The target is a GIY-YIG nuclease family protein from Cyanophyceae.

Target sequence: MKSGIFAVVNIGRLRLYVGEPCRIKERWSPILAQLEGGQCRHAALQMEWNKYEGNRKVTFHTASDLKKETTLIRYKQLLKDLQTT

Starting nanobody, numbered sequentially along its chain: QVQLVETGGGLVQAGGSLRLSCVASGGTSSISFTGWFRQAPGKERDFVAGIDSRYGTTYYQDSVKGRFTISRDNAKNTVYLQMNSLKPEDTAVYYCKATLLRRSGPYTLTSVWGRGTLVTVSS

A model of the two together, with the target as the first chain:
Amino acid sequence: MKSGIFAVVNIGRLRLYVGEPCRIKERWSPILAQLEGGQCRHAALQMEWNKYEGNRKVTFHTASDLKKETTLIRYKQLLKDLQTT
Amino acid sequence: QVQLVETGGGLVQAGGSLRLSCVASGGTSSISFTGWFRQAPGKERDFVAGIDSRYGTTYYQDSVKGRFTISRDNAKNTVYLQMNSLKPEDTAVYYCKATLLRRSGPYTLTSVWGRGTLVTVSS
């Protein structure tokens, strides 16, 4: 059963879609490793990560709110998650 | 609060080995990722290796692959960095970093750093 809310990691002014709350540790760890290693394929996200060490928060949102944010990093993954039944 | 203490640094000749330990204490269940970083004099702090807390998946900077191995002992709340085939360019202060996912009101992603341990590799 889906929770109806979805996690976003906020890195500076950029917002990265992760998934439902139960997916946070699974999906975030590989992205974090890439960011820590300077190897994130999203160059803008890597730049924001490098600027700020302590300004990072996880926030939770409904699907309807997140679908409006077309600049959300990993937006395609959000759409894919919403299609799964 | 989570605290990290590194041990195992020292002076070693090129080709030698050292094992670093990072012991975590406090609310360690909030740790999602533990990494080793290093900072050589006059340089920025660079990622070396990391391990996630859920699956134990390991990550390495290309320059240390095959020489360094990260591992963990959950019973001891300890993450290790086995450093083999050391080179003078590995000389740095090595820092342990834990990334926490905490809930105290909102969820936050925070980092905790150890104080560092010096590794000197002489030629």

All structures and outcomes here were computed, and none was measured in an experiment.

The first round swapped the binder's Tyr55 to Asp in CDR2, where the tyrosine had rested against the target's Glu26. The prediction was essentially unchanged. Aspartate made no lasting contact with the target, suggesting that the tyrosine contributed little in this setting. The starting design remained the parent sequence.

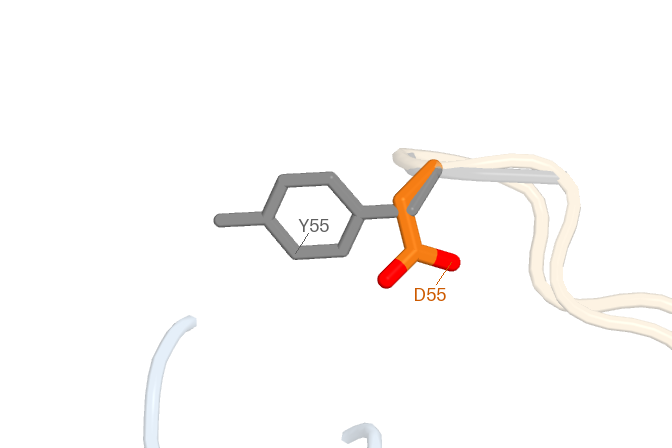
Tyr55 to Asp, with the old side chain gray and the new one orange; target residues, blue in these close-ups, are too distant to appear here. Throughout, dashed lines are the polar contacts of just the one model drawn; the description keeps to bonds found in a majority of the models.

Next came Lys97 to Asn in the binder's CDR3. The lysine had formed salt bridges with the target's Glu36 and Glu53, while lying near the like-charged Arg56. The swap was predicted to weaken binding greatly and was dropped. The variant could not be placed reliably on the target, so its contacts were unknown, but a short, neutral side chain probably could not replace lysine's reach and charge.

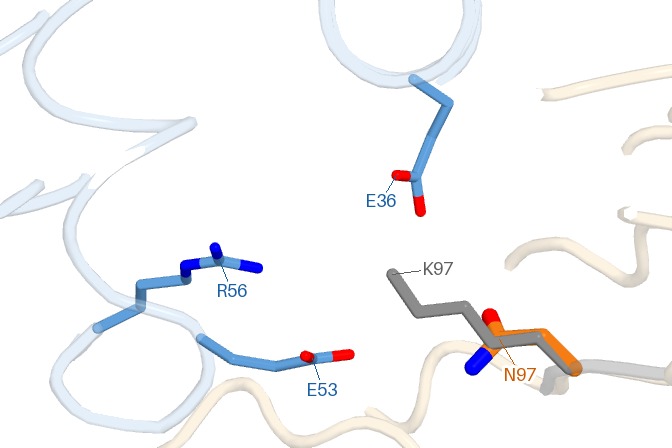
Lys97 to Asn, laid onto the earlier pose beside target Glu36, Glu53 and Arg56.

Round three changed the binder's Arg54 to Phe in CDR2. The arginine had lain against Lys25 on a target helix. This variant came out far ahead in the prediction and became the parent sequence. Phenylalanine covered both Lys25 and Glu26, and the binder's Tyr55 gained a hydrogen bond to Glu26. Binder Phe33 and Asp52 also reached target Glu36 and Pro30, respectively, taking over from Phe37 and Tyr59. A flat, neutral ring may have suited the hydrocarbon stems of the target's charged side chains and helped settle the loop.

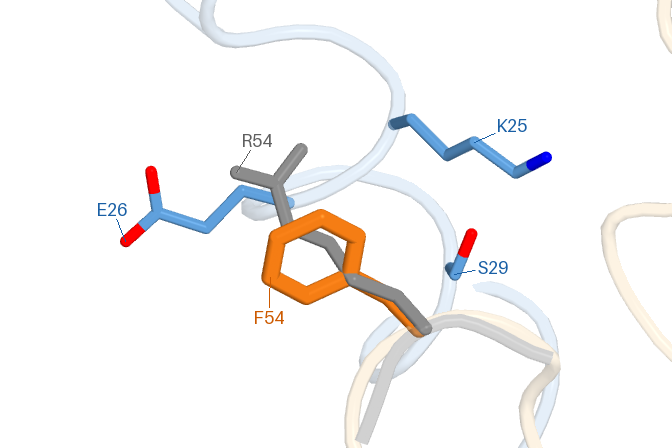
Arg54 to Phe, with target Lys25, Glu26 and Ser29.

The binder's new Phe54, spanning target Lys25 and Glu26, was then swapped to Asn. The predicted effect was strongly negative, so phenylalanine stayed. Asparagine touched only Lys25, and the neighboring Tyr55 lost its hydrogen bond. Removing arginine's positive charge therefore seemed insufficient to explain the earlier gain, since asparagine was neutral too.

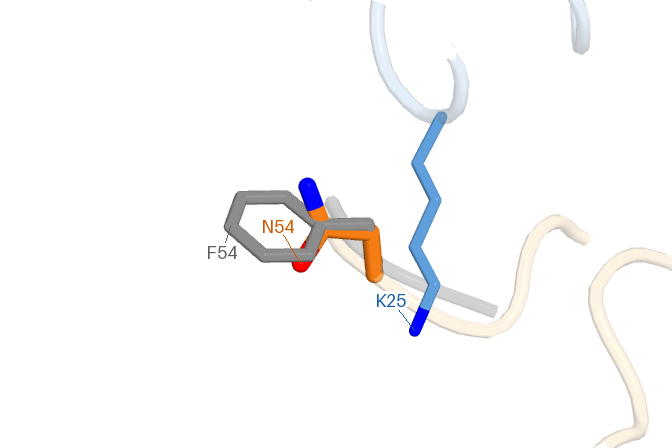
Phe54 to Asn, beside target Lys25.

In CDR1, the binder's Phe33 sat against Leu32, Ala33 and Glu36 of the target helix. Round five tried Phe33 to Val, which ranked far worse and was set aside. Valine still met Leu32 and Ala33 but fell short of Glu36. Although hydrophobic, it was probably too small to cover this stretch of helix.

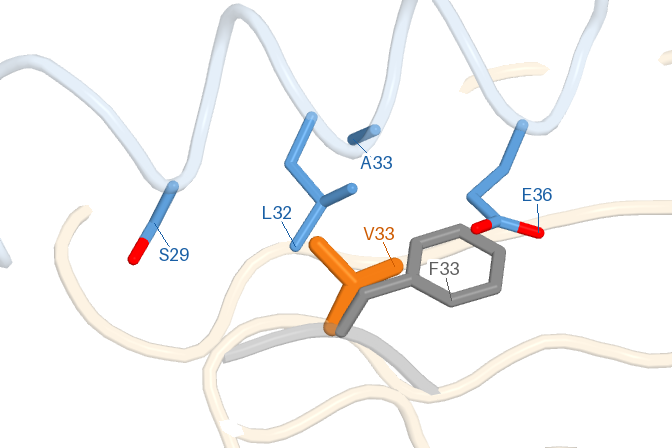
Phe33 to Val, with target Ser29, Leu32, Ala33 and Glu36.

Round six moved to CDR3 with Tyr107 to Arg. This binder tyrosine lay against Val58 and Phe60 on a target strand, and its backbone was hydrogen-bonded to that of Val58. The variant underperformed badly in silico and was discarded. Arginine preserved the backbone bond and the Phe60 contact but lost the packing against Val58. A flexible, charged side chain was likely a poor match for this nonpolar patch.

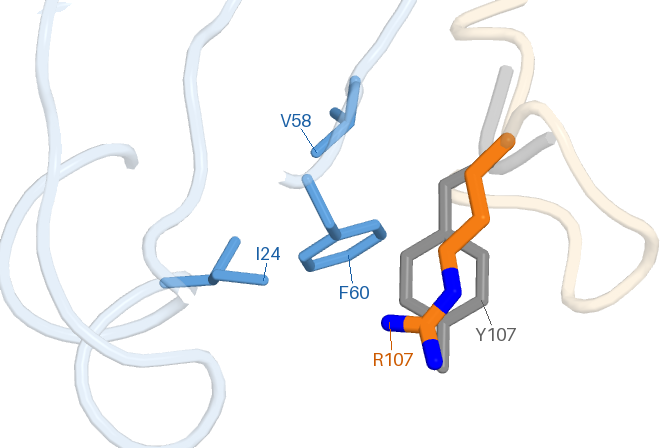
Tyr107 to Arg, with target Ile24, Val58 and Phe60.

The following swap was Tyr55 to Asn. In the current parent sequence, the binder's tyrosine hydrogen-bonded to target Glu26 and leaned on both Glu26 and Pro30. The variant fell far behind in the prediction and was not kept. Asparagine had no persistent target contact, and the binder's Asp52 lost touch with Pro30. Tyr55 had apparently become more valuable since Phe54 arrived, which would explain why replacing it had cost so little in round one.

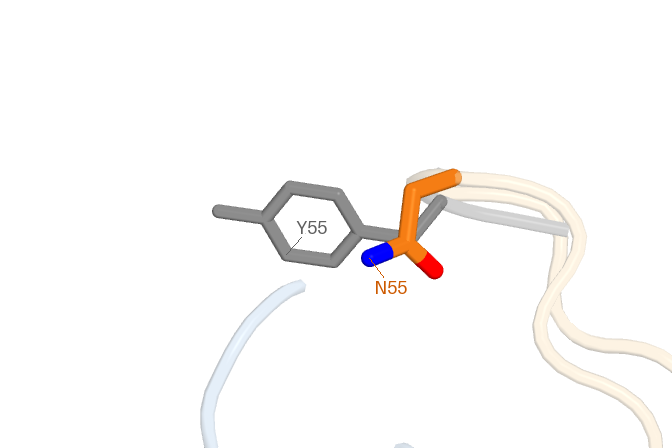
Tyr55 to Asn, with no target residue near enough to be drawn.

Round eight swapped Asp52 to Ser in the binder's CDR2, where aspartate touched the target's Ser29 and Pro30. Binding was predicted to weaken sharply, and the parent sequence stood. Serine only grazed Ser29, while the binder's Tyr55 lost its Glu26 hydrogen bond and its Pro30 contact. The shorter side chain may have left both a gap and a less well supported loop.

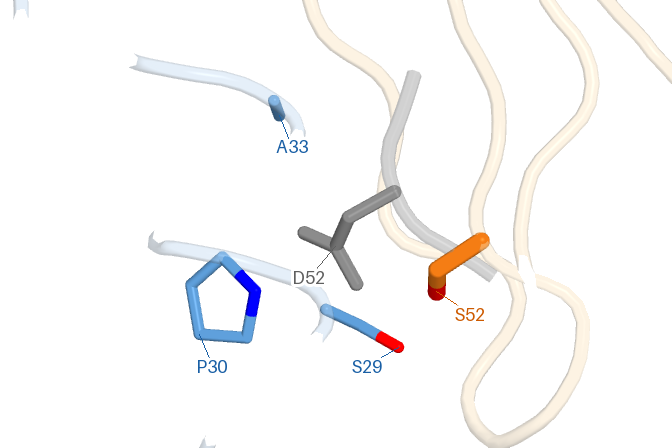
Asp52 to Ser, with target Ser29, Pro30 and Ala33.

Then came Phe54 to Asp, replacing the binder ring that covered target Lys25 and Glu26. It ranked much worse and was rejected. Aspartate did form a salt bridge with Lys25, but the Glu26 contact and the hydrogen bond from binder Tyr55 disappeared. An exposed charge pair probably could not repay the loss of the ring, especially with the negative Glu26 nearby.

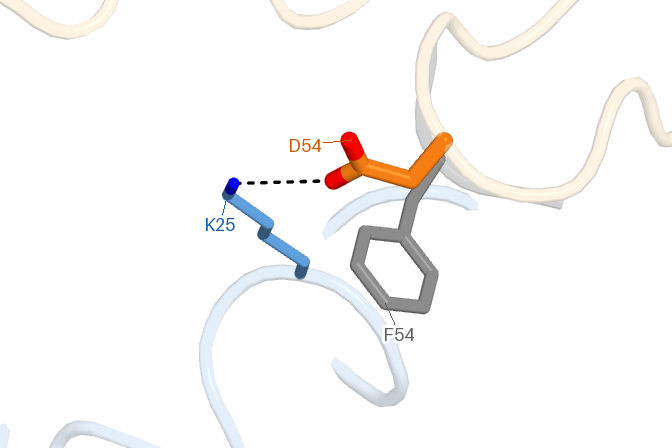
Phe54 to Asp, beside target Lys25.

Round ten tried Tyr55 to Ala, removing the binder side chain that hydrogen-bonded to target Glu26 and rested on Pro30. The predicted effect was large and negative, so tyrosine was retained. Alanine made no steady contact, and the binder's Tyr59 came away from target Gln34 and Gln39. As with asparagine, a small residue seemed unable to reach the helix.

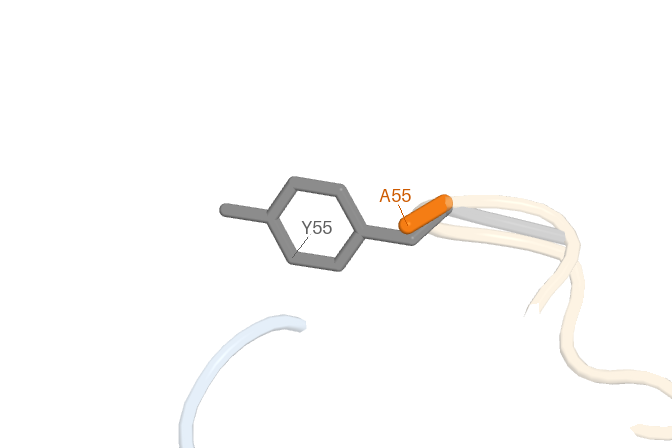
Tyr55 to Ala, with no target residue within drawing distance.

The next swap, Asp52 to Glu, lengthened the binder side chain facing target Ser29 and Pro30. It was predicted to strengthen binding and joined Phe54 in the parent sequence. Glutamate kept those contacts and extended to Ala33, although binder Phe47 and Tyr59 lost contact with target Glu36 and Gln39, respectively. With the charge unchanged, the extra methylene likely helped by filling space along the helix.

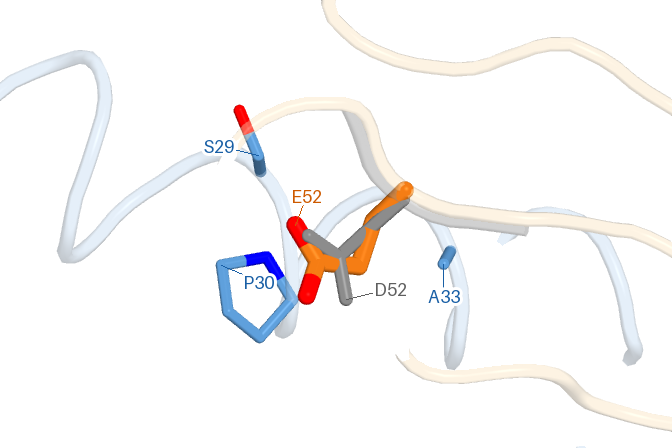
Asp52 to Glu, with target Ser29, Pro30 and Ala33.

Round twelve returned to the binder residue over target Lys25 and Glu26 with Phe54 to Leu. This variant ranked far worse and went no further. It yielded no dependable pose, so contacts could not explain the result. Still, it suggested that hydrophobicity alone was not enough here, and that the ring's breadth or flatness mattered.

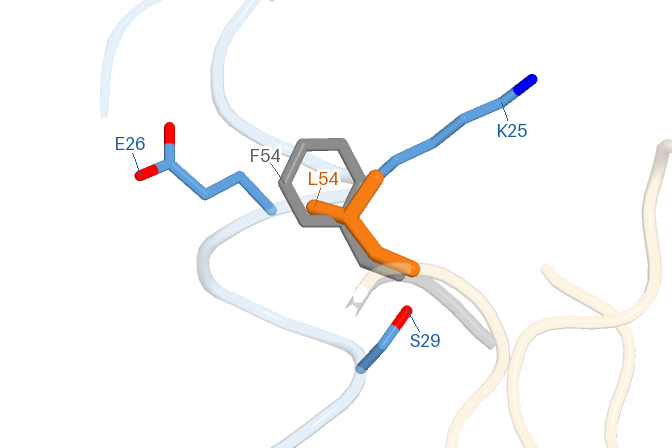
Phe54 to Leu, laid onto the earlier pose with target Lys25, Glu26 and Ser29.

Farther along CDR2, the binder's Tyr59 rested against target Ala33 and Gln34. Swapping Tyr59 to Phe left the ranking about level, and the parent sequence kept its tyrosine. Phenylalanine made the same contacts, so the hydroxyl appeared dispensable.

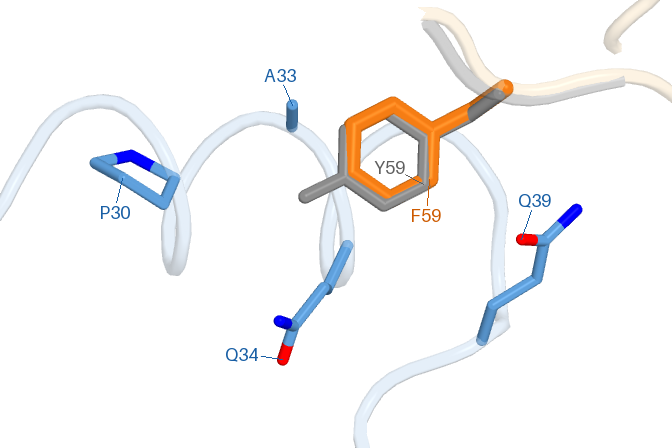
Tyr59 to Phe, with target Pro30, Ala33, Gln34 and Gln39.

Round fourteen made the swap Leu109 to Ile in the binder's CDR3. Leucine touched target Trp28 and Arg56, with a backbone-to-backbone hydrogen bond to Arg56. The variant outperformed the parent sequence in silico and replaced it. Isoleucine preserved these interactions and also reached the target's Val9. Its different branching probably fitted this largely hydrophobic spot better, and its preference for extended backbones may have suited pairing with the target strand.

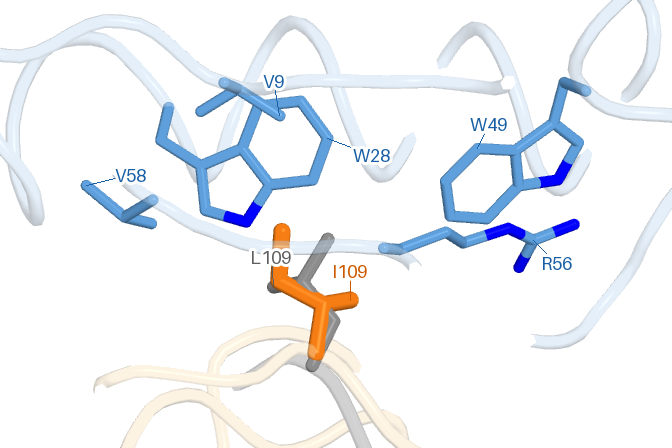
Leu109 to Ile, with target Val9, Trp28, Trp49, Arg56 and Val58.

Next was Glu52 to Tyr, at the binder position lying along target Ser29, Pro30 and Ala33. It came out far behind in the prediction, and glutamate stayed. Tyrosine hydrogen-bonded to the backbone of target Lys25 and still met Ser29, but gave up Pro30 and Ala33. The binder's Phe54 also lost Glu26, and Tyr55 lost its hydrogen bond. The bulky ring seemed to gain its own bond at its neighbors' expense.

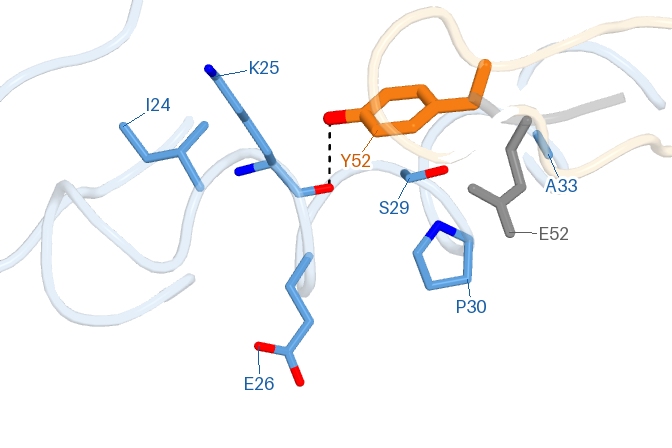
Glu52 to Tyr, with target Ile24, Lys25, Glu26, Ser29, Pro30 and Ala33.

Round sixteen swapped Phe33 to Tyr, adding a hydroxyl to the binder ring beside target Leu32, Ala33 and Glu36. Predicted binding hardly moved, and the swap was not adopted. The contacts were the same, which, together with the valine result, pointed to ring size as the useful feature.

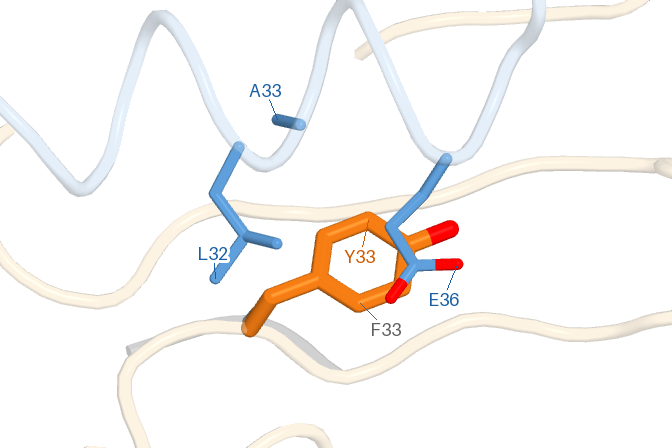
Phe33 to Tyr, with target Leu32, Ala33 and Glu36.

Tyr55 to Ala was then repeated in the parent sequence that now carried Glu52 and Ile109. The binder's tyrosine still touched target Glu26 and Pro30 and hydrogen-bonded to Glu26. The variant ranked worse, though less severely than before, and was dropped. Alanine again lacked a stable contact, and binder Glu52, Tyr59 and Tyr60 lost interactions along the target. The intervening swaps may have cushioned the loss, but the contacts did not show how.

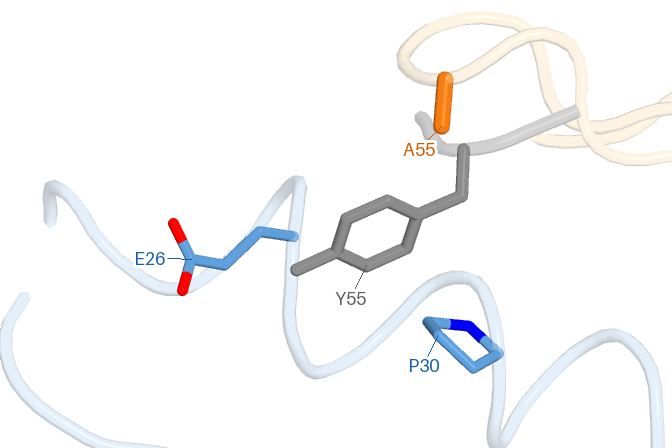
Tyr55 to Ala, with target Glu26 and Pro30.

Round eighteen tried Ile109 to Tyr, where the binder's isoleucine nestled against target Val9, Trp28 and Arg56. The variant underperformed by a wide margin in silico, leaving isoleucine in place. Tyrosine kept the backbone bond to Arg56, hydrogen-bonded to Trp28 and touched Val58, but no longer packed against Val9 or Arg56. The site likely favored a compact aliphatic shape over a long ring with a polar tip.

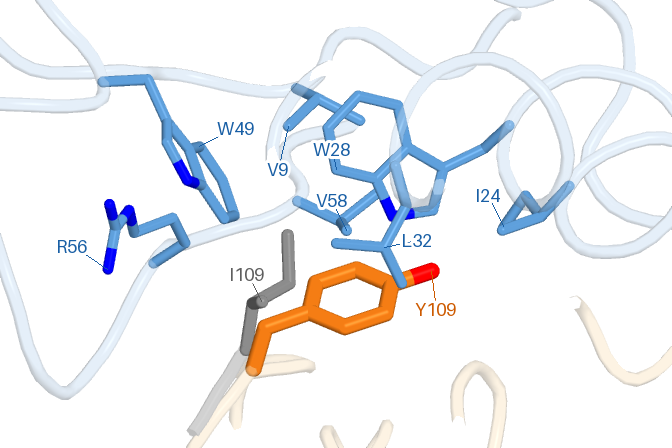
Ile109 to Tyr, with target Val9, Ile24, Trp28, Leu32, Trp49, Arg56 and Val58.

Round nineteen swapped the binder's Tyr55 to Phe, removing the hydroxyl from the residue that hydrogen-bonded to target Glu26 and lay against Pro30. The predicted effect was about neutral, and the parent sequence was unchanged. Phenylalanine lost the hydrogen bond but still covered Glu26 and Pro30. The earlier penalties for asparagine and alanine therefore probably reflected the missing ring more than the missing bond.

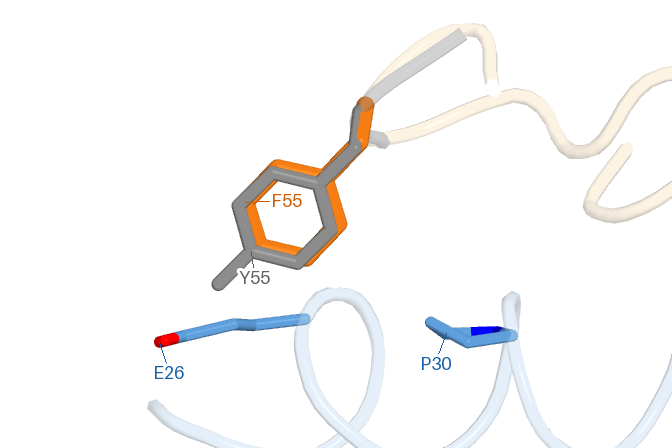
Tyr55 to Phe, with target Glu26 and Pro30.

The best design overall combined Arg54 to Phe, Asp52 to Glu and Leu109 to Ile. It ranked far better than the starting nanobody, and its interface was predicted with confidence.

Final sequence: QVQLVETGGGLVQAGGSLRLSCVASGGTSSISFTGWFRQAPGKERDFVAGIESFYGTTYYQDSVKGRFTISRDNAKNTVYLQMNSLKPEDTAVYYCKATLLRRSGPYTITSVWGRGTLVTVSS

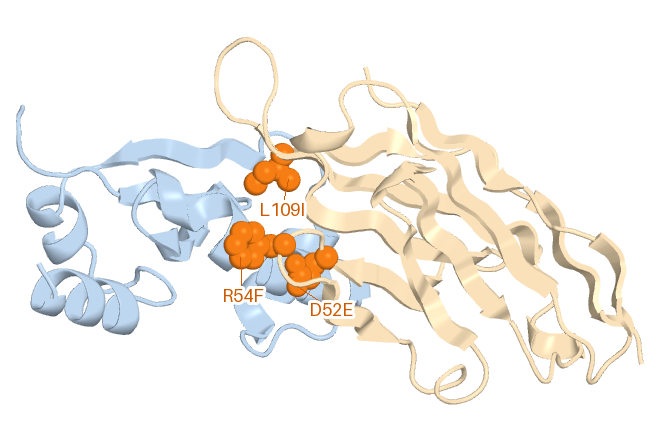
The whole final complex, with the target pale blue, the binder pale orange and the side chains that differ from the start as orange spheres.

Against this target, the predictions favored broad coverage of the helical surface from Lys25 to Glu36. That meant phenylalanine at binder position 54 over target Lys25 and Glu26, and an aromatic ring at 55 over Glu26 and Pro30 once Phe54 was present. Glutamate did best at binder position 52, reaching along target Ser29, Pro30 and Ala33. Binder position 33 favored a ring against target Leu32, Ala33 and Glu36. Tyrosine and phenylalanine were about interchangeable at binder positions 33, 55 and 59.

In CDR3, the predictions favored keeping the binder's Lys97 paired with target Glu36, Tyr107 against Val58 and Phe60, and a compact isoleucine at 109 against Val9, Trp28 and Arg56. Binder residues 107 and 109 also held the target strand through backbone hydrogen bonds, though those bonds alone did not preserve the ranking.

The changes to avoid, by these predictions, were removing the binder's Lys97 charge, replacing its interface rings with smaller or charged side chains, shortening position 52, and putting a bulky tyrosine at 52 or 109. New hydrogen bonds and salt bridges did not compensate when they came at the cost of close packing.